# Exploring a minibinder against a Streptomyces TetR-like protein

The target is a TetR-like C-terminal domain-containing protein from Streptomyces.

Target sequence: MIAGGRLPRCRRNGTGIYRRWGNLEALLADVAITRLTTTSPTPDTGSLEGDLRTYAATAARDVAGPDGMAILRLAISLSNSGQPGLEARDAFLAERTRQLQAMLDRARDRGEHPPDVLQVLDLILSPMYIRILFGTGPLTPAYTDELVDRLLCLHTAAGGG

Starting minibinder: MSEEELLEELEFEKILEELGKLLQKNFDSLEEMLEALKEFAKVVEEYDTPQAKTMRKIAEEVIEKGKKRAAAAAQ

Modelled complex:
């Protein structure tokens, strides 16, 4: 209905039902996640190790590149933009987490024993972001492989592989 | 950090300030939001760094998506 000129307040988030035309924060997050998904799809190599190594290499390329850095800085701006911004950031992060979880679930469906999504985020992505945000070192292939080696070593020792 | 890299970082901080101002605005309509986005994209267009180009592309994609939603709502 357009005759009243007012849109109702909506509490749902991330579904496109928030408002008839959406809000700026949600549209920005949607475009950002679509671009990231297109440029950095989660891999499907047929093995957990292959997926983790490809994921880490792709993530390093993205966070070091202009698209990844611009999108990261956009996500930070959304974090500082009140409740609609926080909701948009959370929806963006939830979708990337879902994509990563789907990769790990494929490994489990193959009979492998994947780490938790949080372990991948903590041990692969977080150190990369620290290096890029603060300029503490490059994201070389040797470094990204070392991050995966550490994760696999810790995970194998804890649960068997 | 080279002088050029420092300048690029300072210029992108200006873009982020304008983005923050945009994100603080309240919009009464999709048309009002789209006009504000076009103004933001024009500001970003003044910068020629790779990150600025990506931010401009993001803004342009949001504008296009908003136009599609406006057209669909008019049906």
């Amino acid at each position: 209905m357009i005759a009243g000129g007012r849109l109702p307040r909506c509490r749902r988030n991330g579904t496109g039902i928030y408002r008839r035309w959406g809000n700026l924060e949600a549209l920005l997050a949607d475009v950002a996640i679509t671009r990231l998904t297109t440029t950095s799809p989660t891999p499907d190599t047929g093995s957990l190790e292959g997926d983790l190594r490809t994921y880490a290499a792709t993530a390093a390329r993205d966070v070091a590149g202009p698209d990844g850095m611009a999108i990261l800085r956009l996500a930070i701006s959304l974090s500082n933009s009140g409740q609609p911004g926080l909701e948009a950031r959370d929806a963006f992060l939830a979708e990337r987490t879902r994509q990563l979880q789907a990769m790990l679930d494929r490994a489990r469906d193959r009979g492998e024993h994947p780490p938790d999504v949080l372990q991948v985020l903590d041990l692969i992505l977080s150190p990369m972001y620290i290096r890029i945000l603060f300029g503490t070192g490059p994201l070389t292939p040797a470094y990204t492989d070392e991050l995966v080696d550490r994760l696999l070593c810790l995970h194998t020792a804890a649960g068997g592989g | 950090m080279s002088e050029e890299e420092l300048l690029e970082e300072l210029e992108f901080e200006k873009i982020l300030e304008e983005l923050g101002k945009l994100l603080q605005k309240n919009f009464d309509s999709l048309e009002e939001m789209l006009e504000a986005l076009k103004e933001f994209a024009k500001v970003v267009e003044e910068y020629d760094t790779p990150q600025a180009k990506t931010m401009r592309k993001i803004a342009e994609e949001v504008i296009e998506k908003g136009k599609k939603r406006a057209a669909a709502a008019a049906q």

All structures here are predicted, and the changes in binding come from a computational model's assessment of them, not from measurement.

Round 1. Asn26Pro is predicted to diminish binding sharply. The binder's Asn26 sits in a loop with no lasting hold on the target, so contacts don't explain why the variant has no reliable pose. Proline restricts the backbone and may distort the loop that positions neighboring Phe27 against target Leu24.

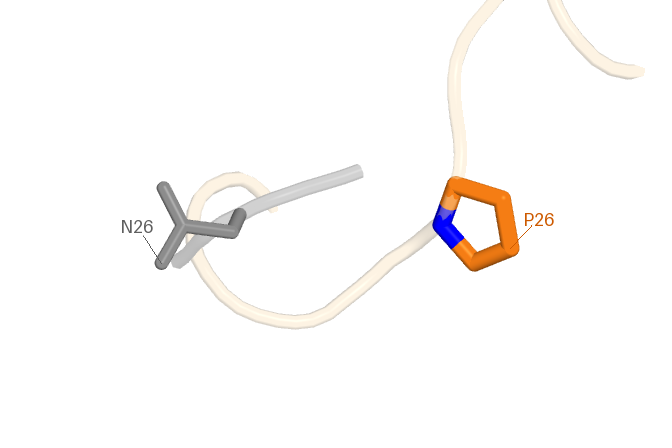
Asn26Pro overlaid on the earlier pose, with the old side chain in gray and the new one in orange; target residues, blue in these close-ups, are too distant to appear here. These views use one predicted model apiece and draw its polar contacts as dashes; the text counts only contacts that most of the models share.

Round 2. Leu23Ser, Met33Ile and Lys65Ala together are strongly disfavored by the calculation, which cannot place the binder with confidence. Leu23, in the binder's first helix, had touched target Leu24, Glu25, Ser77, Leu78 and Ser81. Met33 had rested on target Leu24 and Leu27, and Lys65 had formed a salt bridge with target Asp30. Any of the three changes could be responsible.

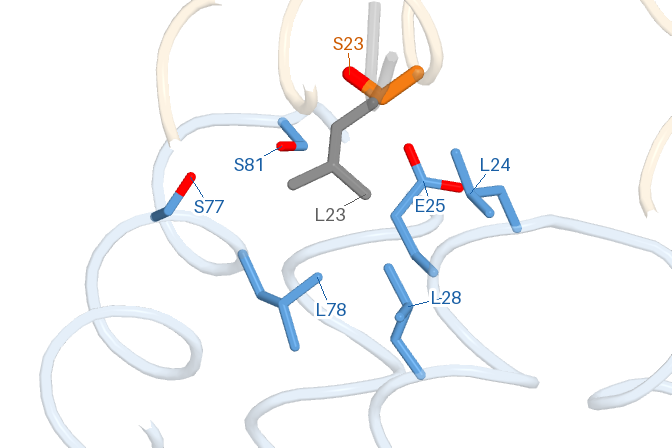
Leu23Ser with target Leu24, Glu25, Leu28, Ser77, Leu78 and Ser81.

Round 3. Met33Gln is predicted to be very harmful, and no dependable pose emerges. Glutamine is about as long as methionine, but its polar amide is probably a poor partner for target Leu24 and Leu27, which this second-helix position faces.

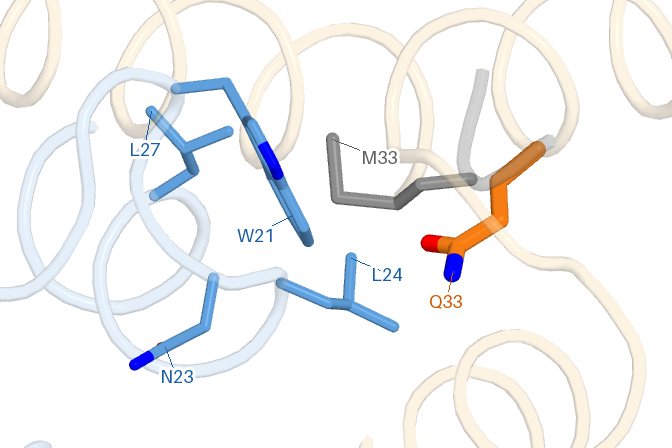
Met33Gln overlaid on the earlier pose, near target Trp21, Asn23, Leu24 and Leu27.

Round 4. Met33Val is disfavored by the calculation, though less severely than glutamine. Valine keeps the contact with target Leu24 but no longer reaches Leu27. Together, the two rounds suggest that this position needs both nonpolar character and length.

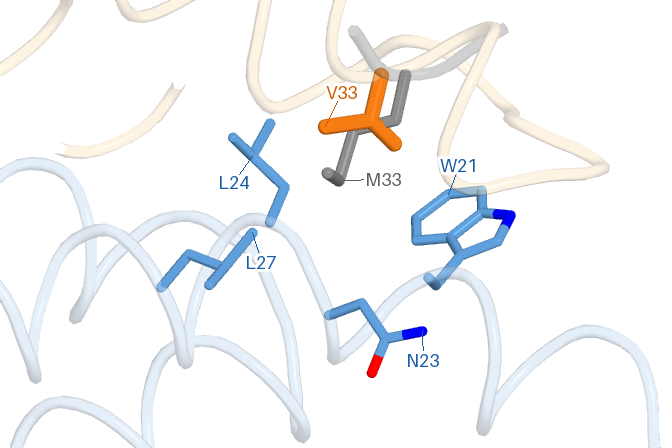
Met33Val near target Trp21, Asn23, Leu24 and Leu27.

Round 5. The pair Pro50Thr and Gln51Met is predicted to diminish binding greatly. Both original residues, at the start of the binder's third helix, lay against target Pro66, and Gln51 also touched target Met69 and hydrogen-bonded to Arg73. The variant's placement is uncertain, and the two effects cannot be separated.

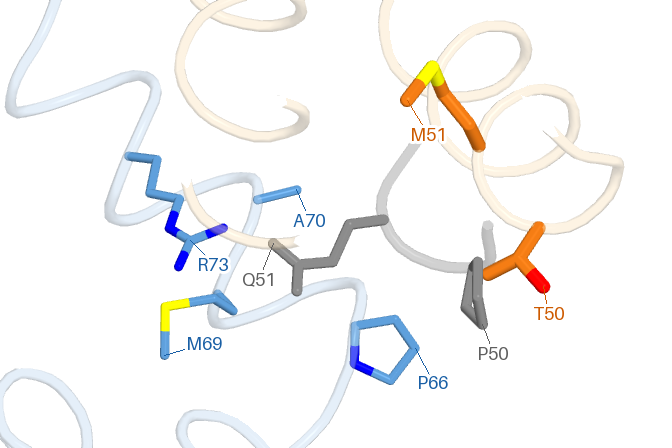
Gln51Met and Pro50Thr overlaid on the earlier pose, with target Pro66, Met69, Ala70 and Arg73.

Round 6. Combining Leu22Met, Pro50Phe and Val62Ile is predicted to be very harmful. The original residues met three target patches: Leu24, Pro66, and the cluster of Leu27, Leu28 and Val31, respectively. Each replacement is nonpolar but longer or bulkier, so crowding is plausible, though there is no trustworthy pose to check.

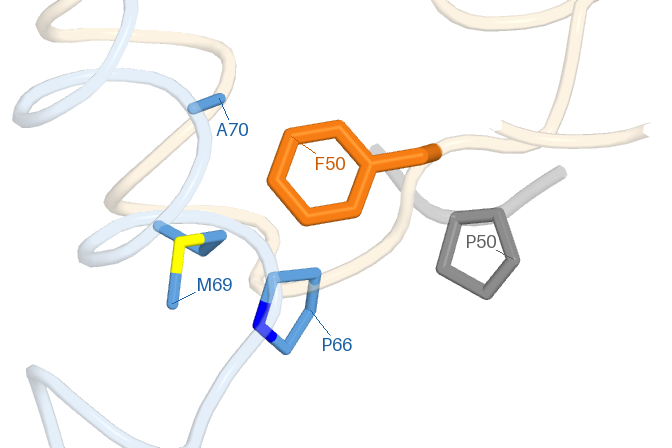
Pro50Phe overlaid on the earlier pose, beside target Pro66, Met69 and Ala70.

Round 7. Leu19Phe with Gln51Ser is heavily disfavored by the calculation. Leu19, in the first helix, had leaned on target Ser77, where a ring needs more room, while serine is probably too short to keep all of Gln51's contacts. The model settles on no clear arrangement.

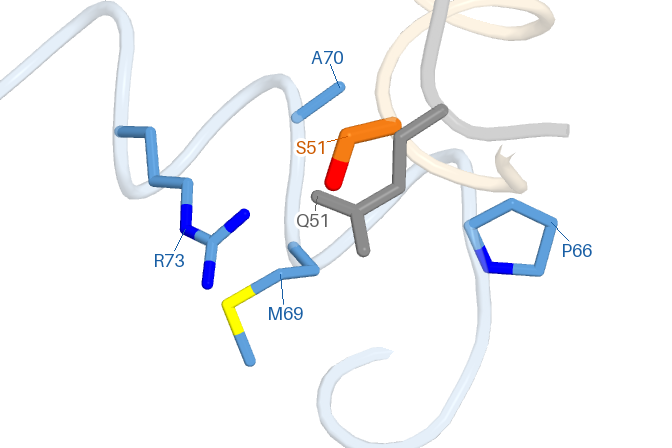
Gln51Ser overlaid on the earlier pose, with target Pro66, Met69, Ala70 and Arg73.

Round 8. Leu19Phe alone is predicted to diminish binding severely, again without a reliable pose. It is therefore enough to account for the previous result, leaving Gln51Ser unjudged. A rigid ring seems to suit the spot beside target Ser77 less well than leucine does.

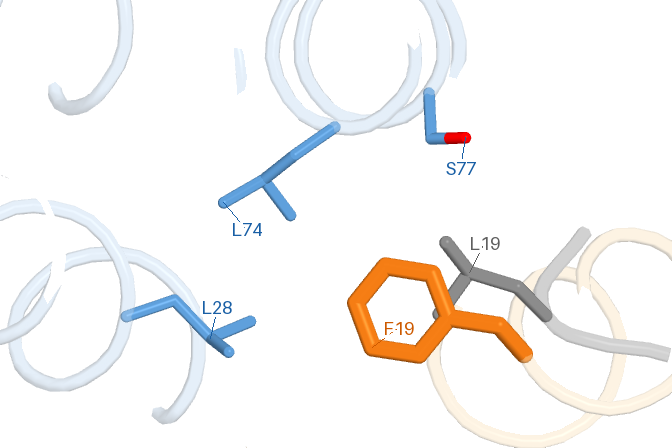
Leu19Phe with target Leu28, Leu74 and Ser77.

Round 9. Gln51Glu is predicted to be very harmful. Glutamate stays against target Pro66 but loses Met69 and the hydrogen bond to Arg73, forming no salt bridge in its place. Farther away, binder Leu19 loses target Ser77 and binder Lys65 loses target Leu27. The new charge may shift the whole binder, perhaps because target Asp67 is nearby.

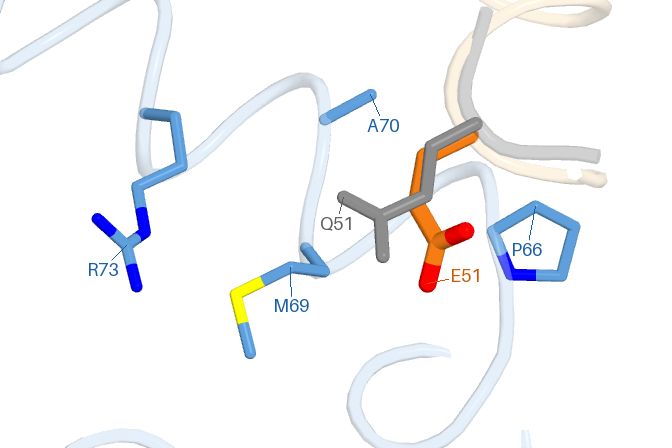
Gln51Glu with target Pro66, Met69, Ala70 and Arg73.

Round 10. Leu16Ile, Lys42Glu and Lys57Glu together are predicted to boost binding, and this variant replaces the start as the running best. Ile16 lies against target Arg73 as leucine did, and position 42 has no stable target contact either way. Lys57, in the third helix, only grazed target Arg35, whereas Glu57 forms a salt bridge with it. Trading like charges for opposite ones is an appealing explanation, but no change is tested alone. Elsewhere, binder Glu13 pairs with target Arg73 and Met55 meets target Ala70, while Gln51 gives up its hydrogen bond to Arg73.

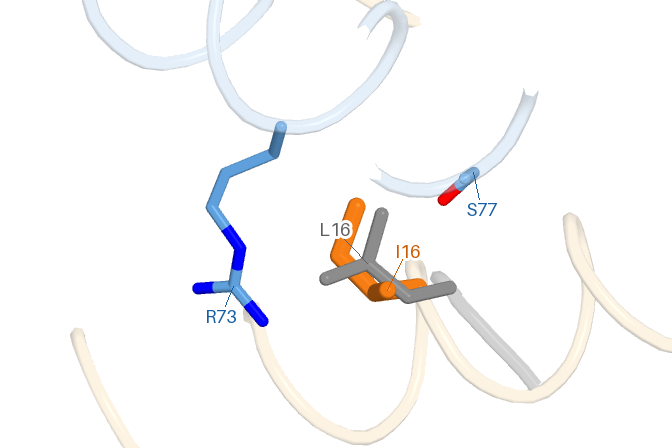
Leu16Ile beside target Arg73 and Ser77.

Round 11. Ile16Leu, Leu19Phe and Lys65Glu are, as a set, strongly disfavored by the calculation. Leu16 still touches target Arg73, and Phe19 adds target Leu28 to its position's contacts with Leu74 and Ser77, so extra contact does not guarantee a gain. Glu65 loses the salt bridge to target Asp30 and brings a like charge near it. That repulsion and the phenylalanine, already costly in round 8, are both suspects.

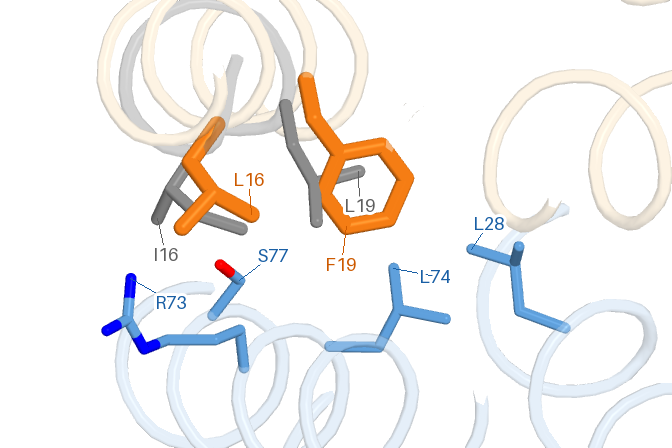
Leu19Phe and Ile16Leu with target Leu28, Arg73, Leu74 and Ser77.

Round 12. Leu23Asn plus Glu61Val is predicted to diminish binding greatly, leaving the pose unresolved. Asparagine puts a polar group where leucine nestled against target Leu24 and Leu78, and valine cannot make Glu61's salt bridge to target Arg35. Both polar replacements for Leu23 have now come with large predicted losses, although neither came alone.

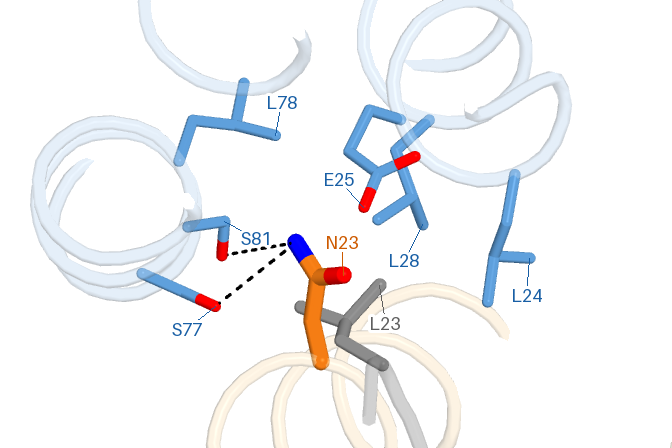
Leu23Asn with target Leu24, Glu25, Leu28, Ser77, Leu78 and Ser81.

Round 13. Val62Ala is favored by the calculation and joins the running best. In the third helix, valine touched target Leu27, Leu28 and Val31, while alanine touches only Leu27. Binder Glu57 also now lies against target Arg35. Reduced contact doesn't explain the gain, but alanine is a good helix former, and its small size may let the helix settle more comfortably.

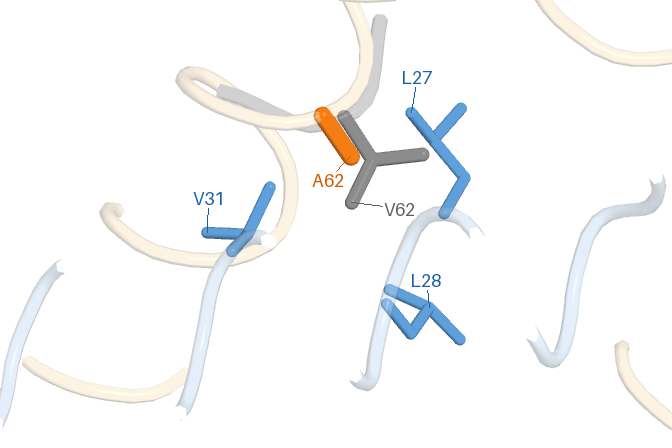
Val62Ala facing target Leu27, Leu28 and Val31.

Round 14. Glu61Met and Arg69Met are jointly predicted to be helpful, and both enter the running best. Met61 gives up a salt bridge to target Arg35 but lies along Val31, Thr34 and Arg35. The binder's new Met69 rests on target Trp21, where arginine had touched Leu27 and paired with Asp30. Binder Ala62 and Lys65 gain contact with target Val31, while Ile58 loses it. Flexible nonpolar chains may suit this surface, especially as binder Glu57 and Lys65 still supply charge partners, though the credit cannot be divided.

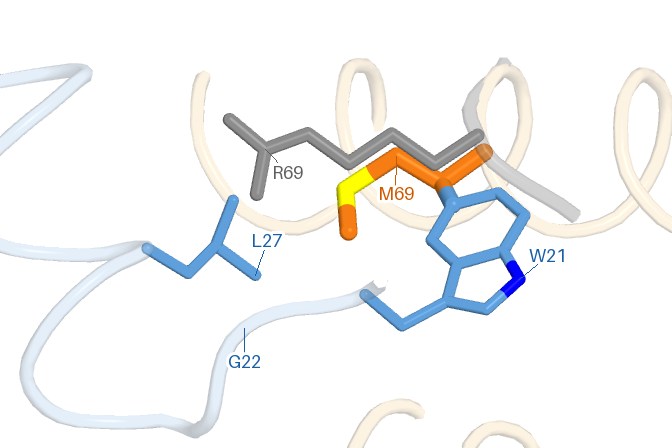
Arg69Met, with the old binder overlaid on the new pose, near target Trp21, Gly22 and Leu27.

Round 15. Ile16Asp with Leu30Val is predicted to diminish binding. Asp16 forms a salt bridge with target Arg73, but binder Glu13 loses its own, so one pair merely replaces another. In the second helix, the shorter Val30 loses leucine's contact with target Trp21. Reduced nonpolar packing at either site could explain the result.

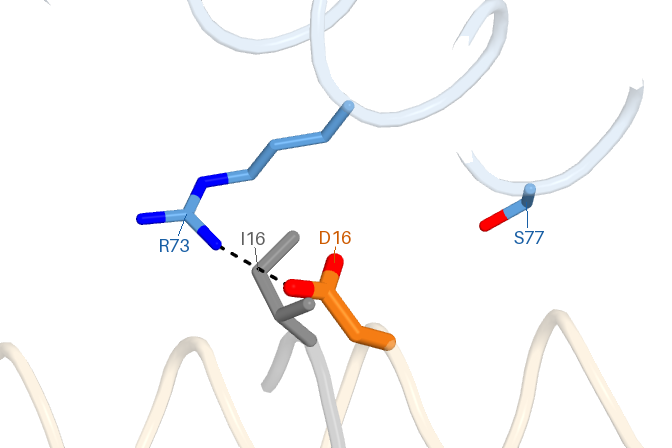
Ile16Asp beside target Arg73 and Ser77.

Round 16. Ala73Met is predicted to be harmless but brings no real gain, so the running best keeps alanine. Both side chains touch target Trp21 from near the end of the third helix, where there seems to be room but little reward for filling it.

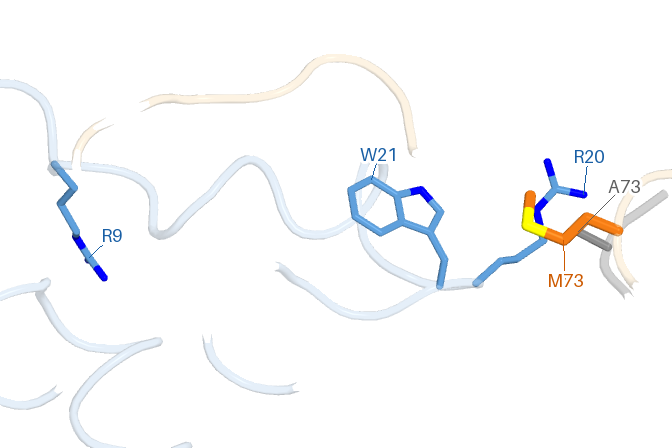
Ala73Met near target Arg9, Arg20 and Trp21.

Round 17. Thr54Ser is about neutral in the calculation and is not kept. Serine preserves this third-helix position's hydrogen bond to target Asp67, adds one to that residue's backbone, and trades contact with target Ala70 for Pro66. The shared hydroxyl may matter more than threonine's methyl group.

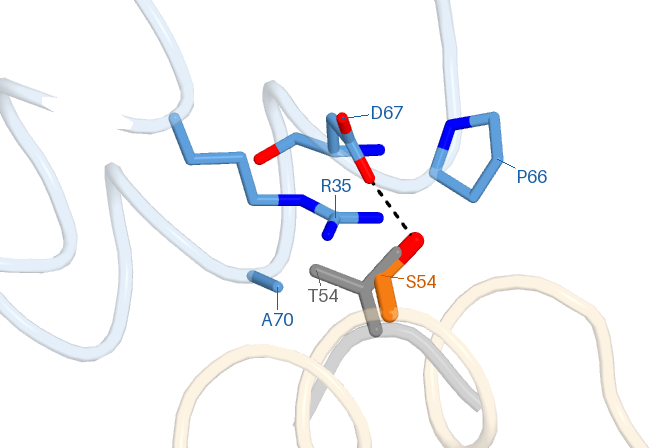
Thr54Ser with target Arg35, Pro66, Asp67 and Ala70.

Round 18. Phe12Leu leaves predicted binding essentially unchanged, and phenylalanine stays. In the first helix, the ring lay against target Ala70 and Arg73, while leucine meets target Met69 and Arg73. Nonpolar bulk appears sufficient here, aromatic or not.

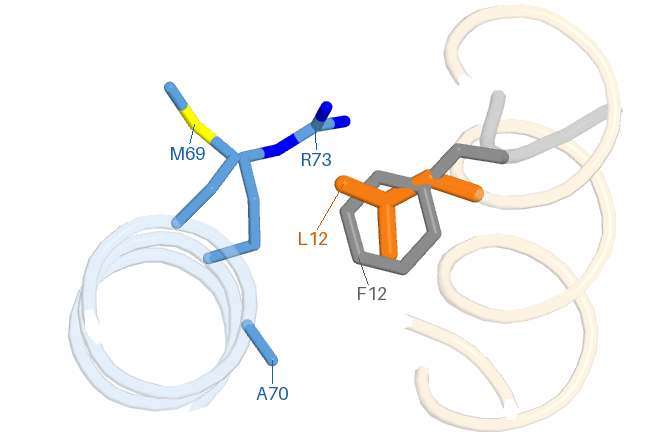
Phe12Leu with target Met69, Ala70 and Arg73.

Round 19. Glu13Arg is disfavored by the calculation. The salt bridge from the first helix to target Arg73 disappears, and the new arginine finds no lasting partner. Binder Glu9 pairs with Arg73 instead, but apparently cannot make up for the reversed charge.

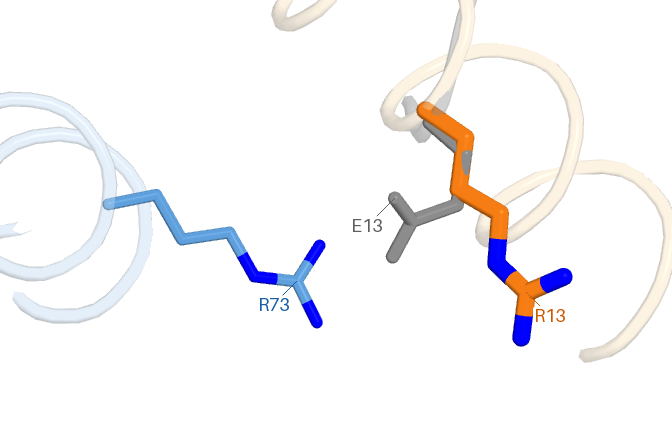
Glu13Arg beside target Arg73.

The best design overall comes from round 14 and carries Leu16Ile, Lys42Glu, Lys57Glu, Glu61Met, Val62Ala and Arg69Met. The calculation favors it strongly over the start and is confident in its interface.

Final sequence: MSEEELLEELEFEKIIEELGKLLQKNFDSLEEMLEALKEFAEVVEEYDTPQAKTMREIAEMAIEKGKKMAAAAAQ

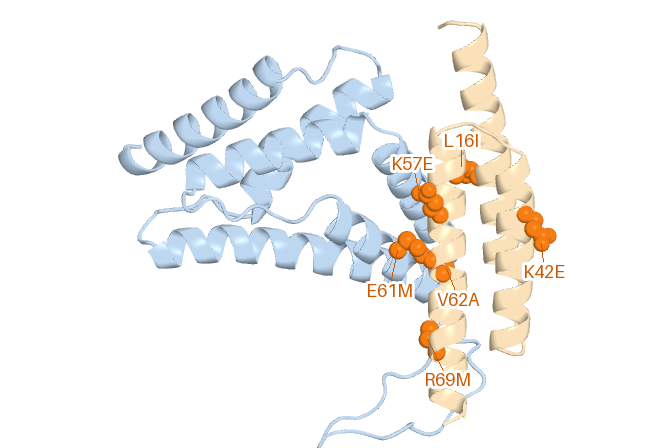
The final complex, with the target in pale blue, the binder in pale orange and the changed side chains as orange spheres.

What does this target want from a binder? The predictions favor nonpolar cover for its Trp21, Leu24, Leu27, Val31, Leu74 and Leu78. On the binder, that means leucine at 19, a long nonpolar chain at 33 and small alanine at 62. Leucines at 23 and 30 and methionines at 61 and 69 also look suitable, though the evidence comes from combined changes.

Around that patch, the predictions favor complementary polar partners: binder Glu13 for target Arg73, Glu57 for Arg35 and Lys65 for Asp30, with only Glu13 tested alone. Threonine or serine at binder position 54 can supply a hydroxyl for target Asp67, while position 12 accepts phenylalanine or leucine, and position 73 alanine or methionine.

The clearest things to avoid in the binder, according to the calculation, are proline at 26, phenylalanine at 19, a polar or short side chain at 33, glutamate at 51 and arginine at 13.